# A nanobody against a Rhodobacterales DUF2147 protein

The starting design is a 125-residue nanobody whose CDR1 and CDR3 loops sit across the strands of its target, a DUF2147 domain-containing protein from Rhodobacterales.

Target: MKPRAHSWAYAAFLICGVLYGGSAEAQAQSLAEALAGDWVGTGTLANGYEAVPQTGRCRVEIAQGEDKAVLDITGTCAIPSGRSRFALRAVLDGDNRVRAAARANGVEGTTQYAGTVTRTGLDIVSRAPIILDDAQFQSRFVIKLPAKNAFRMLHWLQPADAASARQTLAMDFQRKQGMP

Starting binder: QVQLVESGGGSVQAGGSLRLSCAASGRTISAYDMAWFRQAPGKERENVAVISSSGGSTYYAESVKGRFTISRDNAKNTVYLQMNSLKPEDTAVYYCAAVLLSGGGPVKPSEVAYWGQGTQVTVSS

Here is the predicted structure of the unmutated complex.
Amino acid sequence: MKPRAHSWAYAAFLICGVLYGGSAEAQAQSLAEALAGDWVGTGTLANGYEAVPQTGRCRVEIAQGEDKAVLDITGTCAIPSGRSRFALRAVLDGDNRVRAAARANGVEGTTQYAGTVTRTGLDIVSRAPIILDDAQFQSRFVIKLPAKNAFRMLHWLQPADAASARQTLAMDFQRKQGMP
Amino acid sequence: QVQLVESGGGSVQAGGSLRLSCAASGRTISAYDMAWFRQAPGKERENVAVISSSGGSTYYAESVKGRFTISRDNAKNTVYLQMNSLKPEDTAVYYCAAVLLSGGGPVKPSEVAYWGQGTQVTVSS
């Protein structure tokens, strides 16, 4: 006894992958809207795979483009041993996918990333080895958004010839006071 | 995904002009910096022009500066390369490219997100 109503409900739920494709776009847009603004972060930063992480501070500005699927992140971070600047542009590409490109001090050229996005974060990995300090690495970049006014940014480097990744950035961000 | 299709290539005598077009589909090009590359036989693919996503800034290789003009029409999802005062050395396959973050200067092939299929330009003396 398999009623047609069950088949239609199951078919509607499977076709909801198309409707959920629209929901996936809303989730990606929700992340972009939640991240837009000016942020101050504190945490740890290592300026290389072999560097010891230091306590530091970052300021980031996140802007949503005319295309609501585009996110521009620019930032500066300071630790006792120096300052760094970075820029990242991400295209939130539907079906929970993201492509991004980034430039940063000490890294040759522009790094290309791909990965996944949800309403609560993104997780992207470099598509080709990056060159830093005359060595090659895979780079992984993660944003976690547990609340509307707070997010966490993480980064790892993994050498092409080594087994383990090292966390090179772990920053907790809050919106700047008096900013929208 | 972005698909890029070039047109407007062909043969022309030295001193002539050609206008290349690159029609994009799949996503609006407003999200991308756009670039033209060329590859002559036996040579590496080289970036000849870049235009920012807003159209507010451009880059040209020295070999084409003053002769080539890149432009974009985001409403038509199209990028153009106007090529004037063509020389035999300009003979190459020309490729349209979409770039997420160009950095304001020349783009390496490894930094390109999406490539077109190319169009042949032949300049005879």
């Amino acid at each position: 006894m398999k009623p047609r109503a069950h088949s239609w409900a199951y078919a509607a739920f499977l076709i909801c992958g198309v409707l959920y494709g629209g929901s996936a776009e809303a989730q990606a847009q929700s992340l972009a809207e939640a991240l837009a603004g000016d942020w101050v972060g504190t945490g740890t930063l290592a300026n290389g795979y072999e560097a010891v992480p230091q306590t530091g501070r970052c300021r980031v500005e996140i802007a949503q483009g005319e295309d609501k699927a585009v996110l521009d992140i620019t930032g500066t971070c300071a630790i006792p041993s120096g300052r760094s600047r970075f820029a990242l542009r991400a295209v939130l590409d539907g079906d929970n996918r993201v492509r991004a490109a980034a430039r940063a001090n000490g890294v040759e050229g522009t790094t290309q990333y791909a990965g996944t996005v949800t309403r609560t974060g993104l997780d992207i990995v470099s598509r080709a080895p990056i060159i830093l300090d005359d060595a090659q690495f895979q780079s992984r970049f993660v944003i976690k958004l547990p609340a509307k006014n707070a997010f966490r940014m993480l980064h790892w480097l993994q050498p092409a010839d080594a087994a383990s990744a090292r966390q090179t950035l772990a920053m907790d961000f809050q919106r700047k006071q008096g900013m929208p | 995904q972005v698909q890029l299709v070039e047109s407007g290539g062909g043969s022309v005598q030295a001193g002539g002009s050609l206008r290349l077009s690159c029609a994009a589909s799949g996503r609006t090009i407003s999200a991308y910096d756009m670039a033209w590359f060329r590859q002559a036989p036996g040579k590496e693919r080289e970036n000849v022009a870049v235009i920012s996503s807003s159209g507010g800034s451009t880059y040209y290789a020295e070999s084409v500066k003053g002769r080539f003009t890149i432009s974009r029409d985001n409403a038509k999802n199209t990028v153009y390369l106007q090529m004037n005062s063509l020389k035999p050395e300009d003979t190459a396959v020309y490729y349209c490219a979409a770039v997420l973050l160009s950095g304001g200067g020349p783009v390496k092939p490894s930094e390109v997100a999406y490539w077109g299929q190319g169009t042949q330009v032949t300049v005879s003396s």

Numbering is sequential along each chain and follows no antibody scheme. All structures and binding effects here are computed predictions, not experimental findings.

Binder L100 and L101 cover an alanine-rich stretch of the target. Around them, binder R27 forms salt bridges with target D67 and D93, binder D33 pairs with target R89, and binder Y114 hydrogen-bonds to target R99. Each step alters the best design so far, called the parent.

## Step 1: L101F + A113D

Binder L101 rests on target A87, A101, A102 and R103, while binder A113 grazes target R99. The outcome is a binder predicted to be far looser than the parent. No reliable binding arrangement emerges; the ring may crowd the alanines, but neither swap is tested alone.

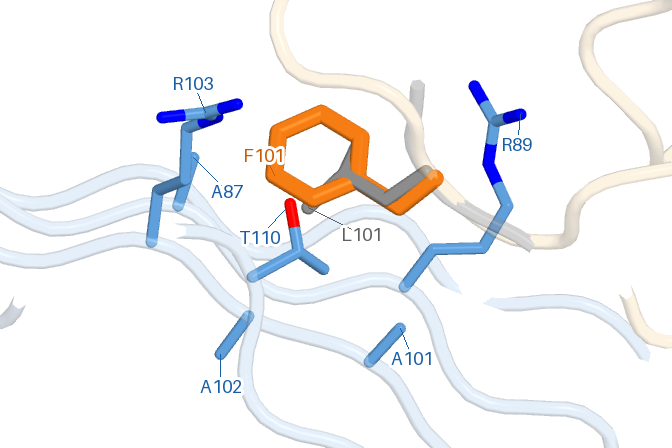
L101F by target A87, A101, A102 and R103, with the old side chain gray, the new one orange and target residues blue. Only one of the repeated predictions is pictured each time, with dashes for its possible hydrogen bonds; only those that persist from model to model count as bonds in the text.

## Step 2: L100F + E111P

Binder L100 lies against target V91, R99, A100 and A101, with a backbone hydrogen bond to R89; binder E111 bonds to the backbone of target T110. The pair is predicted to make a far looser binder. Its placement is uncertain, and either added bulk or a stiffened loop could be responsible.

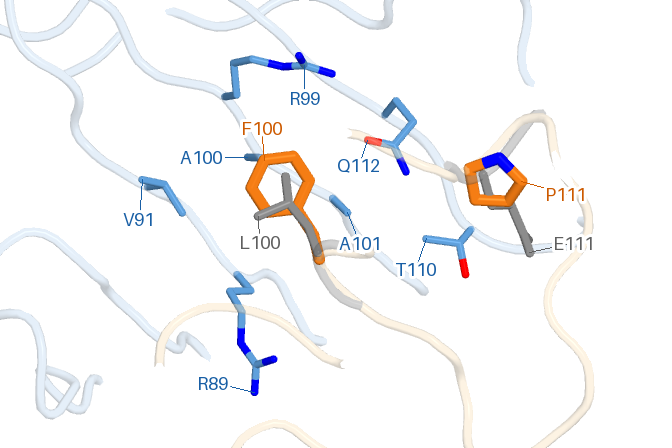
L100F + E111P near target V91, R99, A100 and T110.

## Step 3: R27H

Binder R27 bridges target D67 and D93 and leans on V91. In this binder, R27H is predicted to reduce binding sharply. The complex is poorly defined, plausibly because histidine is shorter and mostly uncharged.

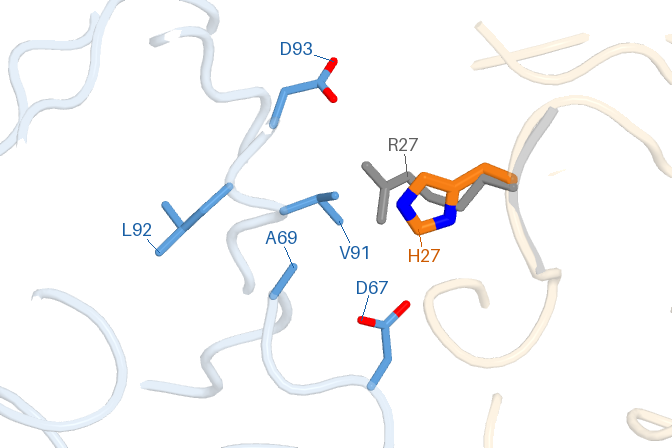
R27H beside target D67, V91 and D93.

## Step 4: Y32V + L101Q

Binder Y32 brushes target V91, and binder L101 covers the alanine patch. If both swaps are introduced, binding is expected to weaken greatly. No dependable fit appears. A polar amide may suit the patch poorly, though losing the tyrosine could also matter.

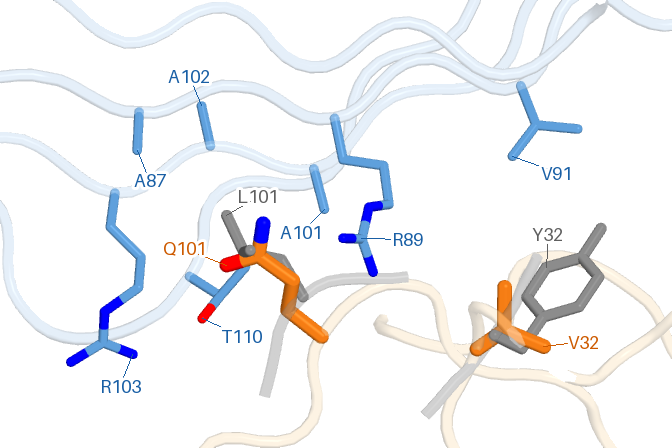
Y32V + L101Q near target A87, V91, A101 and A102.

## Step 5: L100Y

Binder L100 sits between target V91 and the R99 to A101 stretch. The predicted result is much looser binding than the parent's. The binder finds no clear seat, suggesting that this site cannot take a large, polar-tipped ring.

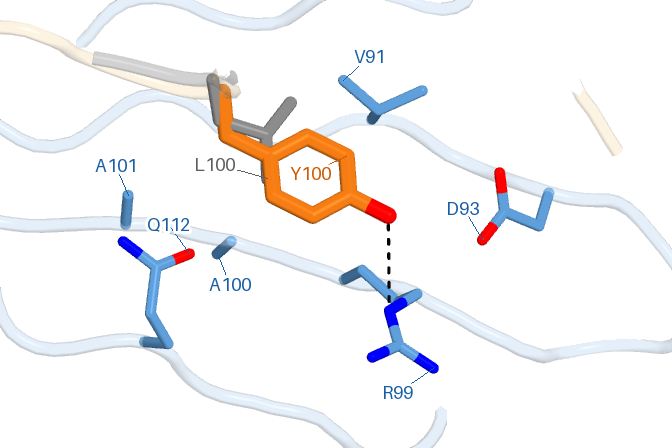
L100Y among target V91, R99, A100 and A101.

## Step 6: L101T

Binder L101 spans three target alanines and R103. L101T makes the modelled binder far looser than the parent. With no trustworthy complex to inspect, the likely explanation is that threonine is too short and polar to cover this surface.

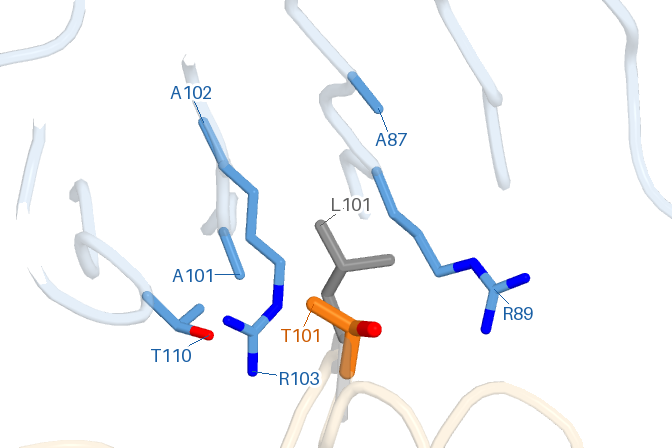
L101T facing target A87, A101, A102 and R103.

## Step 7: A31I + A113Y

Binder A31 lightly touches target V70, R89 and V91, and binder A113 skims target R99. Together these swaps greatly reduce predicted binding. The docking becomes uncertain; both add bulk, and their effects cannot be separated.

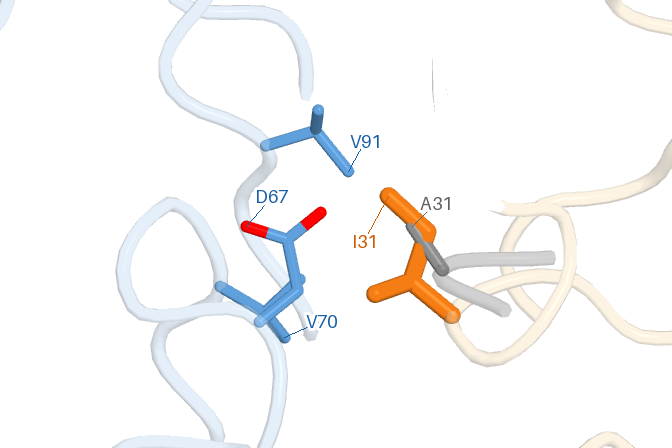
A31I near target D67, V70 and V91.

## Step 8: D33E

Binder D33 forms a salt bridge with target R89. If D33E is introduced, binding is expected to stay about the same, and the parent stands. The glutamate holds no steady contact and binder E111 stops packing against target T110, while binder R27 gains a bond to the target L92 backbone. The bridge seems dispensable, or its loss is offset.

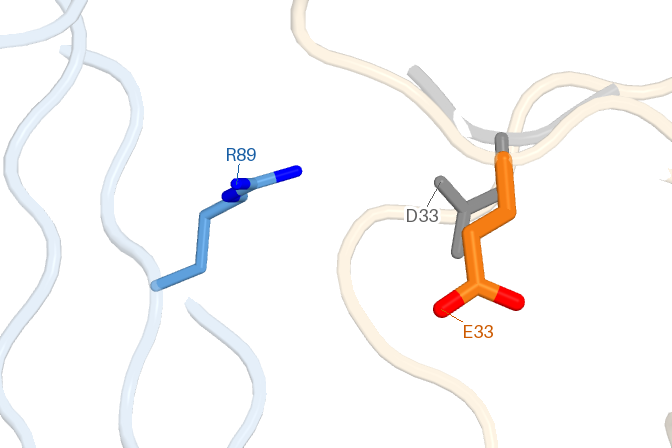
D33E beside target R89.

## Step 9: R27K

Binder R27 reaches target D67, D93 and V91. The lysine variant comes out looser than the parent in the prediction. K27 loses those contacts and bonds to the target L92 backbone, while binder T28 gains a hydrogen bond to target D67. Positive charge alone apparently cannot replace arginine's broad, forked tip.

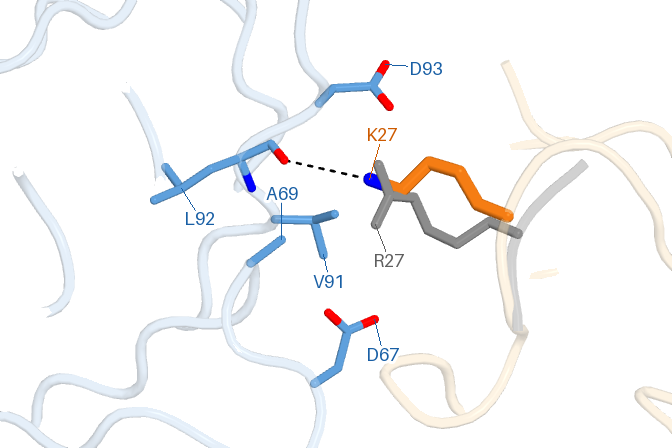
R27K near target D67, L92 and D93.

## Step 10: T28H

Binder T28 rests against target D67. T28H is predicted to make a tighter binder, which replaces the starting design as parent. H28 only grazes target D67, and binder R27 trades its bridge to target D93 for a bond to the L92 backbone. These contacts do not readily explain the gain.

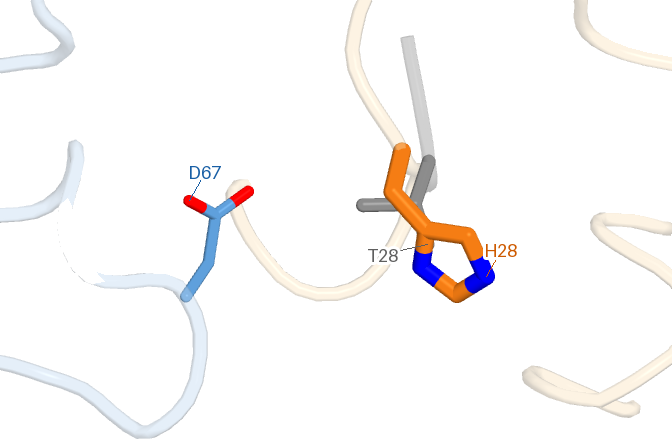
T28H next to target D67.

## Step 11: R27Y + G103Q

Binder R27 now engages target D67, V91 and L92, while binder G103 just reaches target R103. In this binder, the pair cuts predicted binding severely. No convincing arrangement remains, perhaps through lost charge, lost glycine flexibility or both.

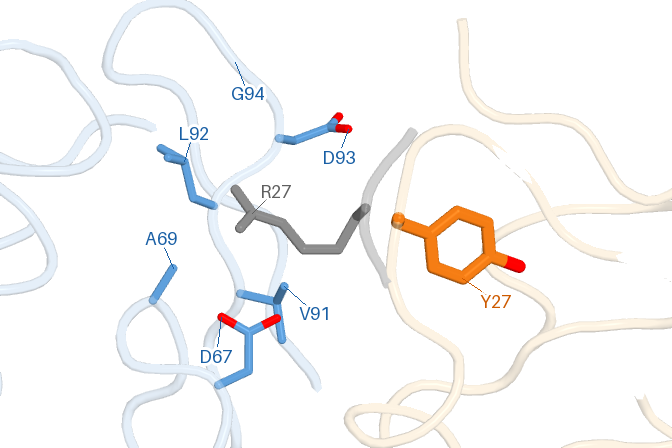
R27Y by target D67, V91 and L92.

## Step 12: H28T + L100P

Binder H28 brushes target D67, and binder L100 covers target V91 and R99 to A101. With both swaps introduced, binding is expected to weaken drastically. The binder has no settled position. Undoing step 10 probably costs something, and proline may also distort CDR3 and remove packing.

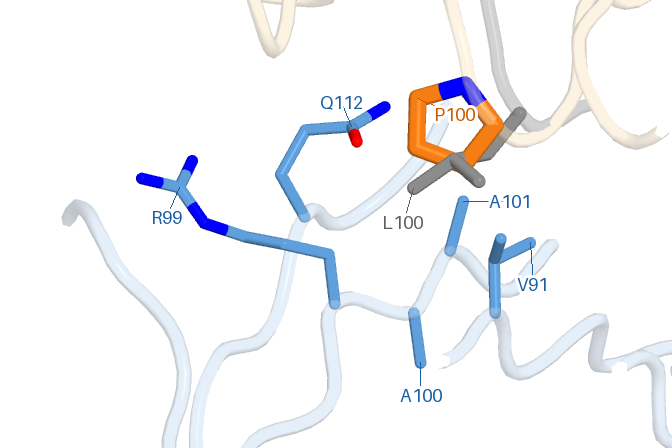
L100P among target V91, R99, A100 and A101.

## Step 13: A113W

Binder A113 makes only glancing contact with target R99. The outcome is predicted binding on par with the parent, which stays. W113 lies against target R99 and R127 and hydrogen-bonds to Q112. Shifts elsewhere may cancel the benefit: binder R27 regains target D93 but nears the like-charged R99, and binder Q1 and Y32 lose contacts.

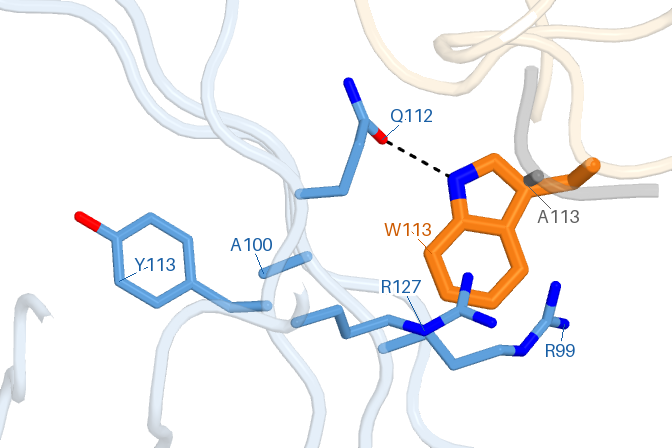
A113W near target R99, Q112 and R127.

## Step 14: V112M

Binder V112 has no lasting contact with the target. V112M is predicted to make the binder looser than the parent. Methionine finds no steady partner either. Binder R27, L100 and Y114 gain polar contacts while Q1 loses one, which leaves the decline unexplained.

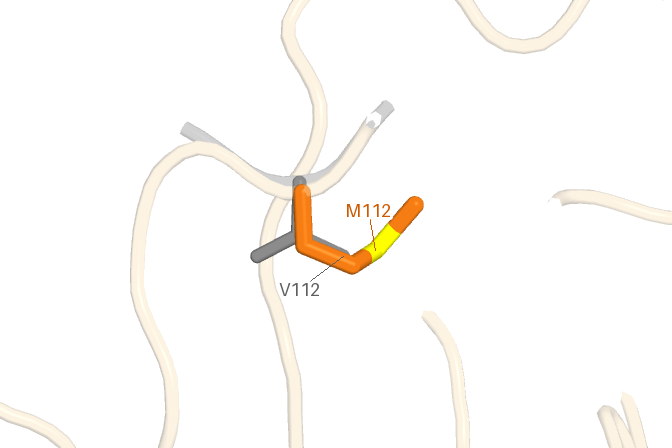
V112M, with no target residue close enough to draw.

## Step 15: R27H

Binder R27, now beside H28, contacts target D67, V91 and the L92 backbone. In this parent, R27H strongly reduces computed binding. H27 merely skims target V91 and D93, consistent with a need for arginine's reach and charge.

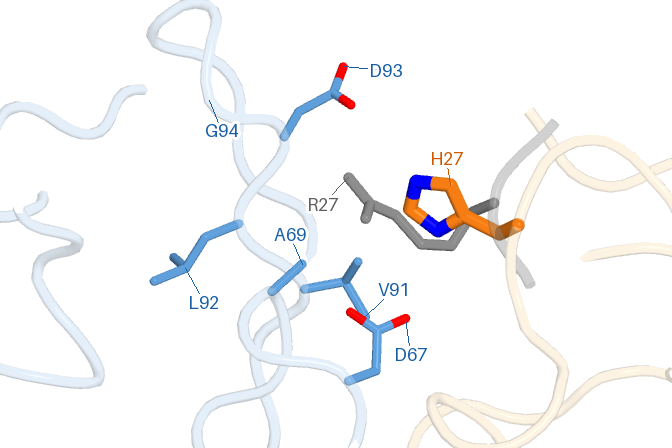
R27H near target D67, V91, L92 and D93.

## Step 16: R27Y + Y32T

Binder R27 and Y32 both lean on target V91, and the arginine also bonds to target D67 and L92. If both are swapped, binding is expected to fall steeply. The complex is unresolved, possibly because a salt bridge and packing around target V91 are disturbed at once.

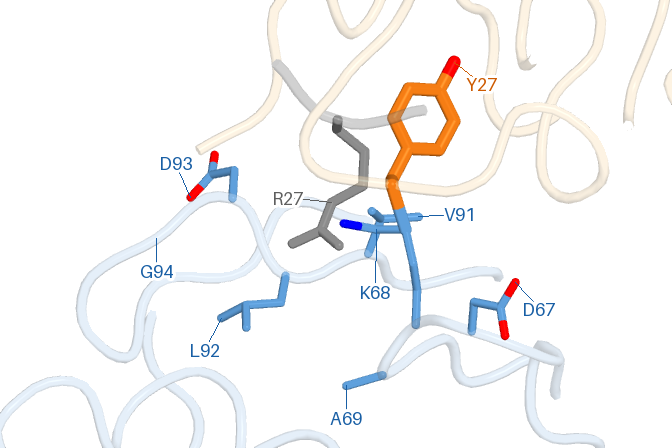
R27Y beside target D67, V91, L92 and D93.

## Step 17: V112M + A113W

Binder V112 lacks a steady target partner, and A113 only grazes target R99. The result is a binder predicted to be far tighter, and it becomes the parent.

W113 spreads over target R99, Q112, Y113, A114 and R127 and hydrogen-bonds to Q112, while binder M112 makes a backbone bond to target R127. Binder H28 takes over contact with target D67 and V91 from binder R27. Neither swap helps this same parent alone, so the gain belongs to the pair; methionine may shift the loop so that tryptophan seats more fully.

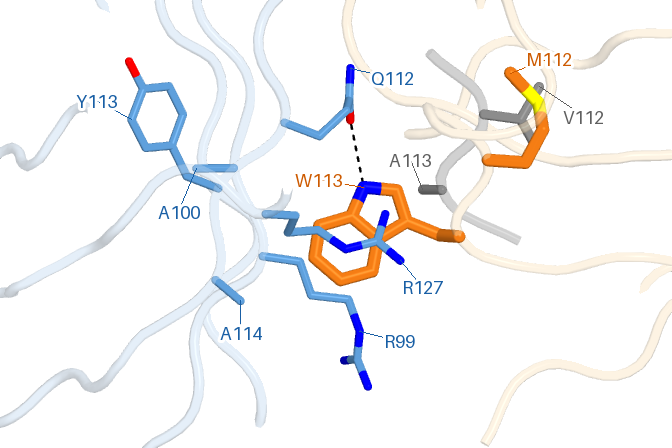
V112M + A113W by target R99, Q112, Y113, A114 and R127.

## Step 18: E111D

Binder E111 now only skirts target T110, Q112 and R127. E111D is predicted to make a tighter binder than the parent and is kept. D111 presses against target Q112 and forms a backbone bond to R127. The charge is unchanged, so the shorter side chain probably fits better.

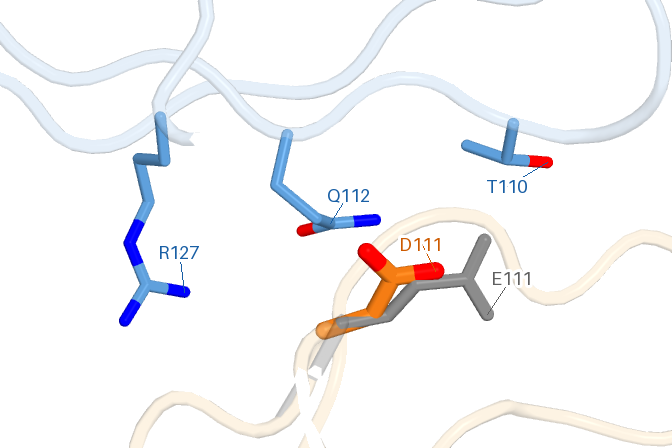
E111D near target T110, Q112 and R127.

## The design with T28H + E111D + V112M + A113W

The best design overall: QVQLVESGGGSVQAGGSLRLSCAASGRHISAYDMAWFRQAPGKERENVAVISSSGGSTYYAESVKGRFTISRDNAKNTVYLQMNSLKPEDTAVYYCAAVLLSGGGPVKPSDMWYWGQGTQVTVSS

It is predicted to bind far more tightly than the start, with a confidently modelled interface. Binder R27 now pairs with target E25, and target R89 hydrogen-bonds to binder S53 and the A31 backbone.

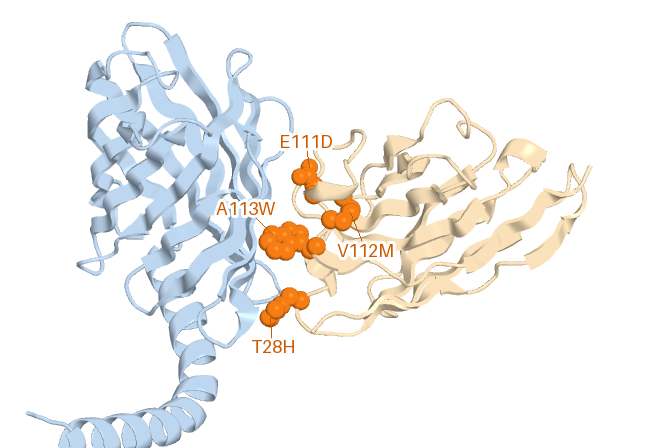
The final complex, with the target pale blue, the binder pale orange and side chains that differ from the start as orange spheres.

## What this target wants

The predictions favor leucine at binder positions 100 and 101, covering target V91 and the neighboring alanines. They favor tryptophan at 113, paired with methionine at 112, to engage the surface around target R99, Q112 and R127, supported by a short acid at binder 111 and the hydrogen bond from binder Y114. In CDR1 they favor arginine at 27 for a nearby target acid and histidine at 28 against target D67 and V91.

They argue against lysine or histidine at binder 27, tyrosine at 100 and threonine at 101. Other replacements at those three positions also fare badly, though only tested in pairs. A swap that looks neutral or harmful alone can still deserve a test with its neighbor.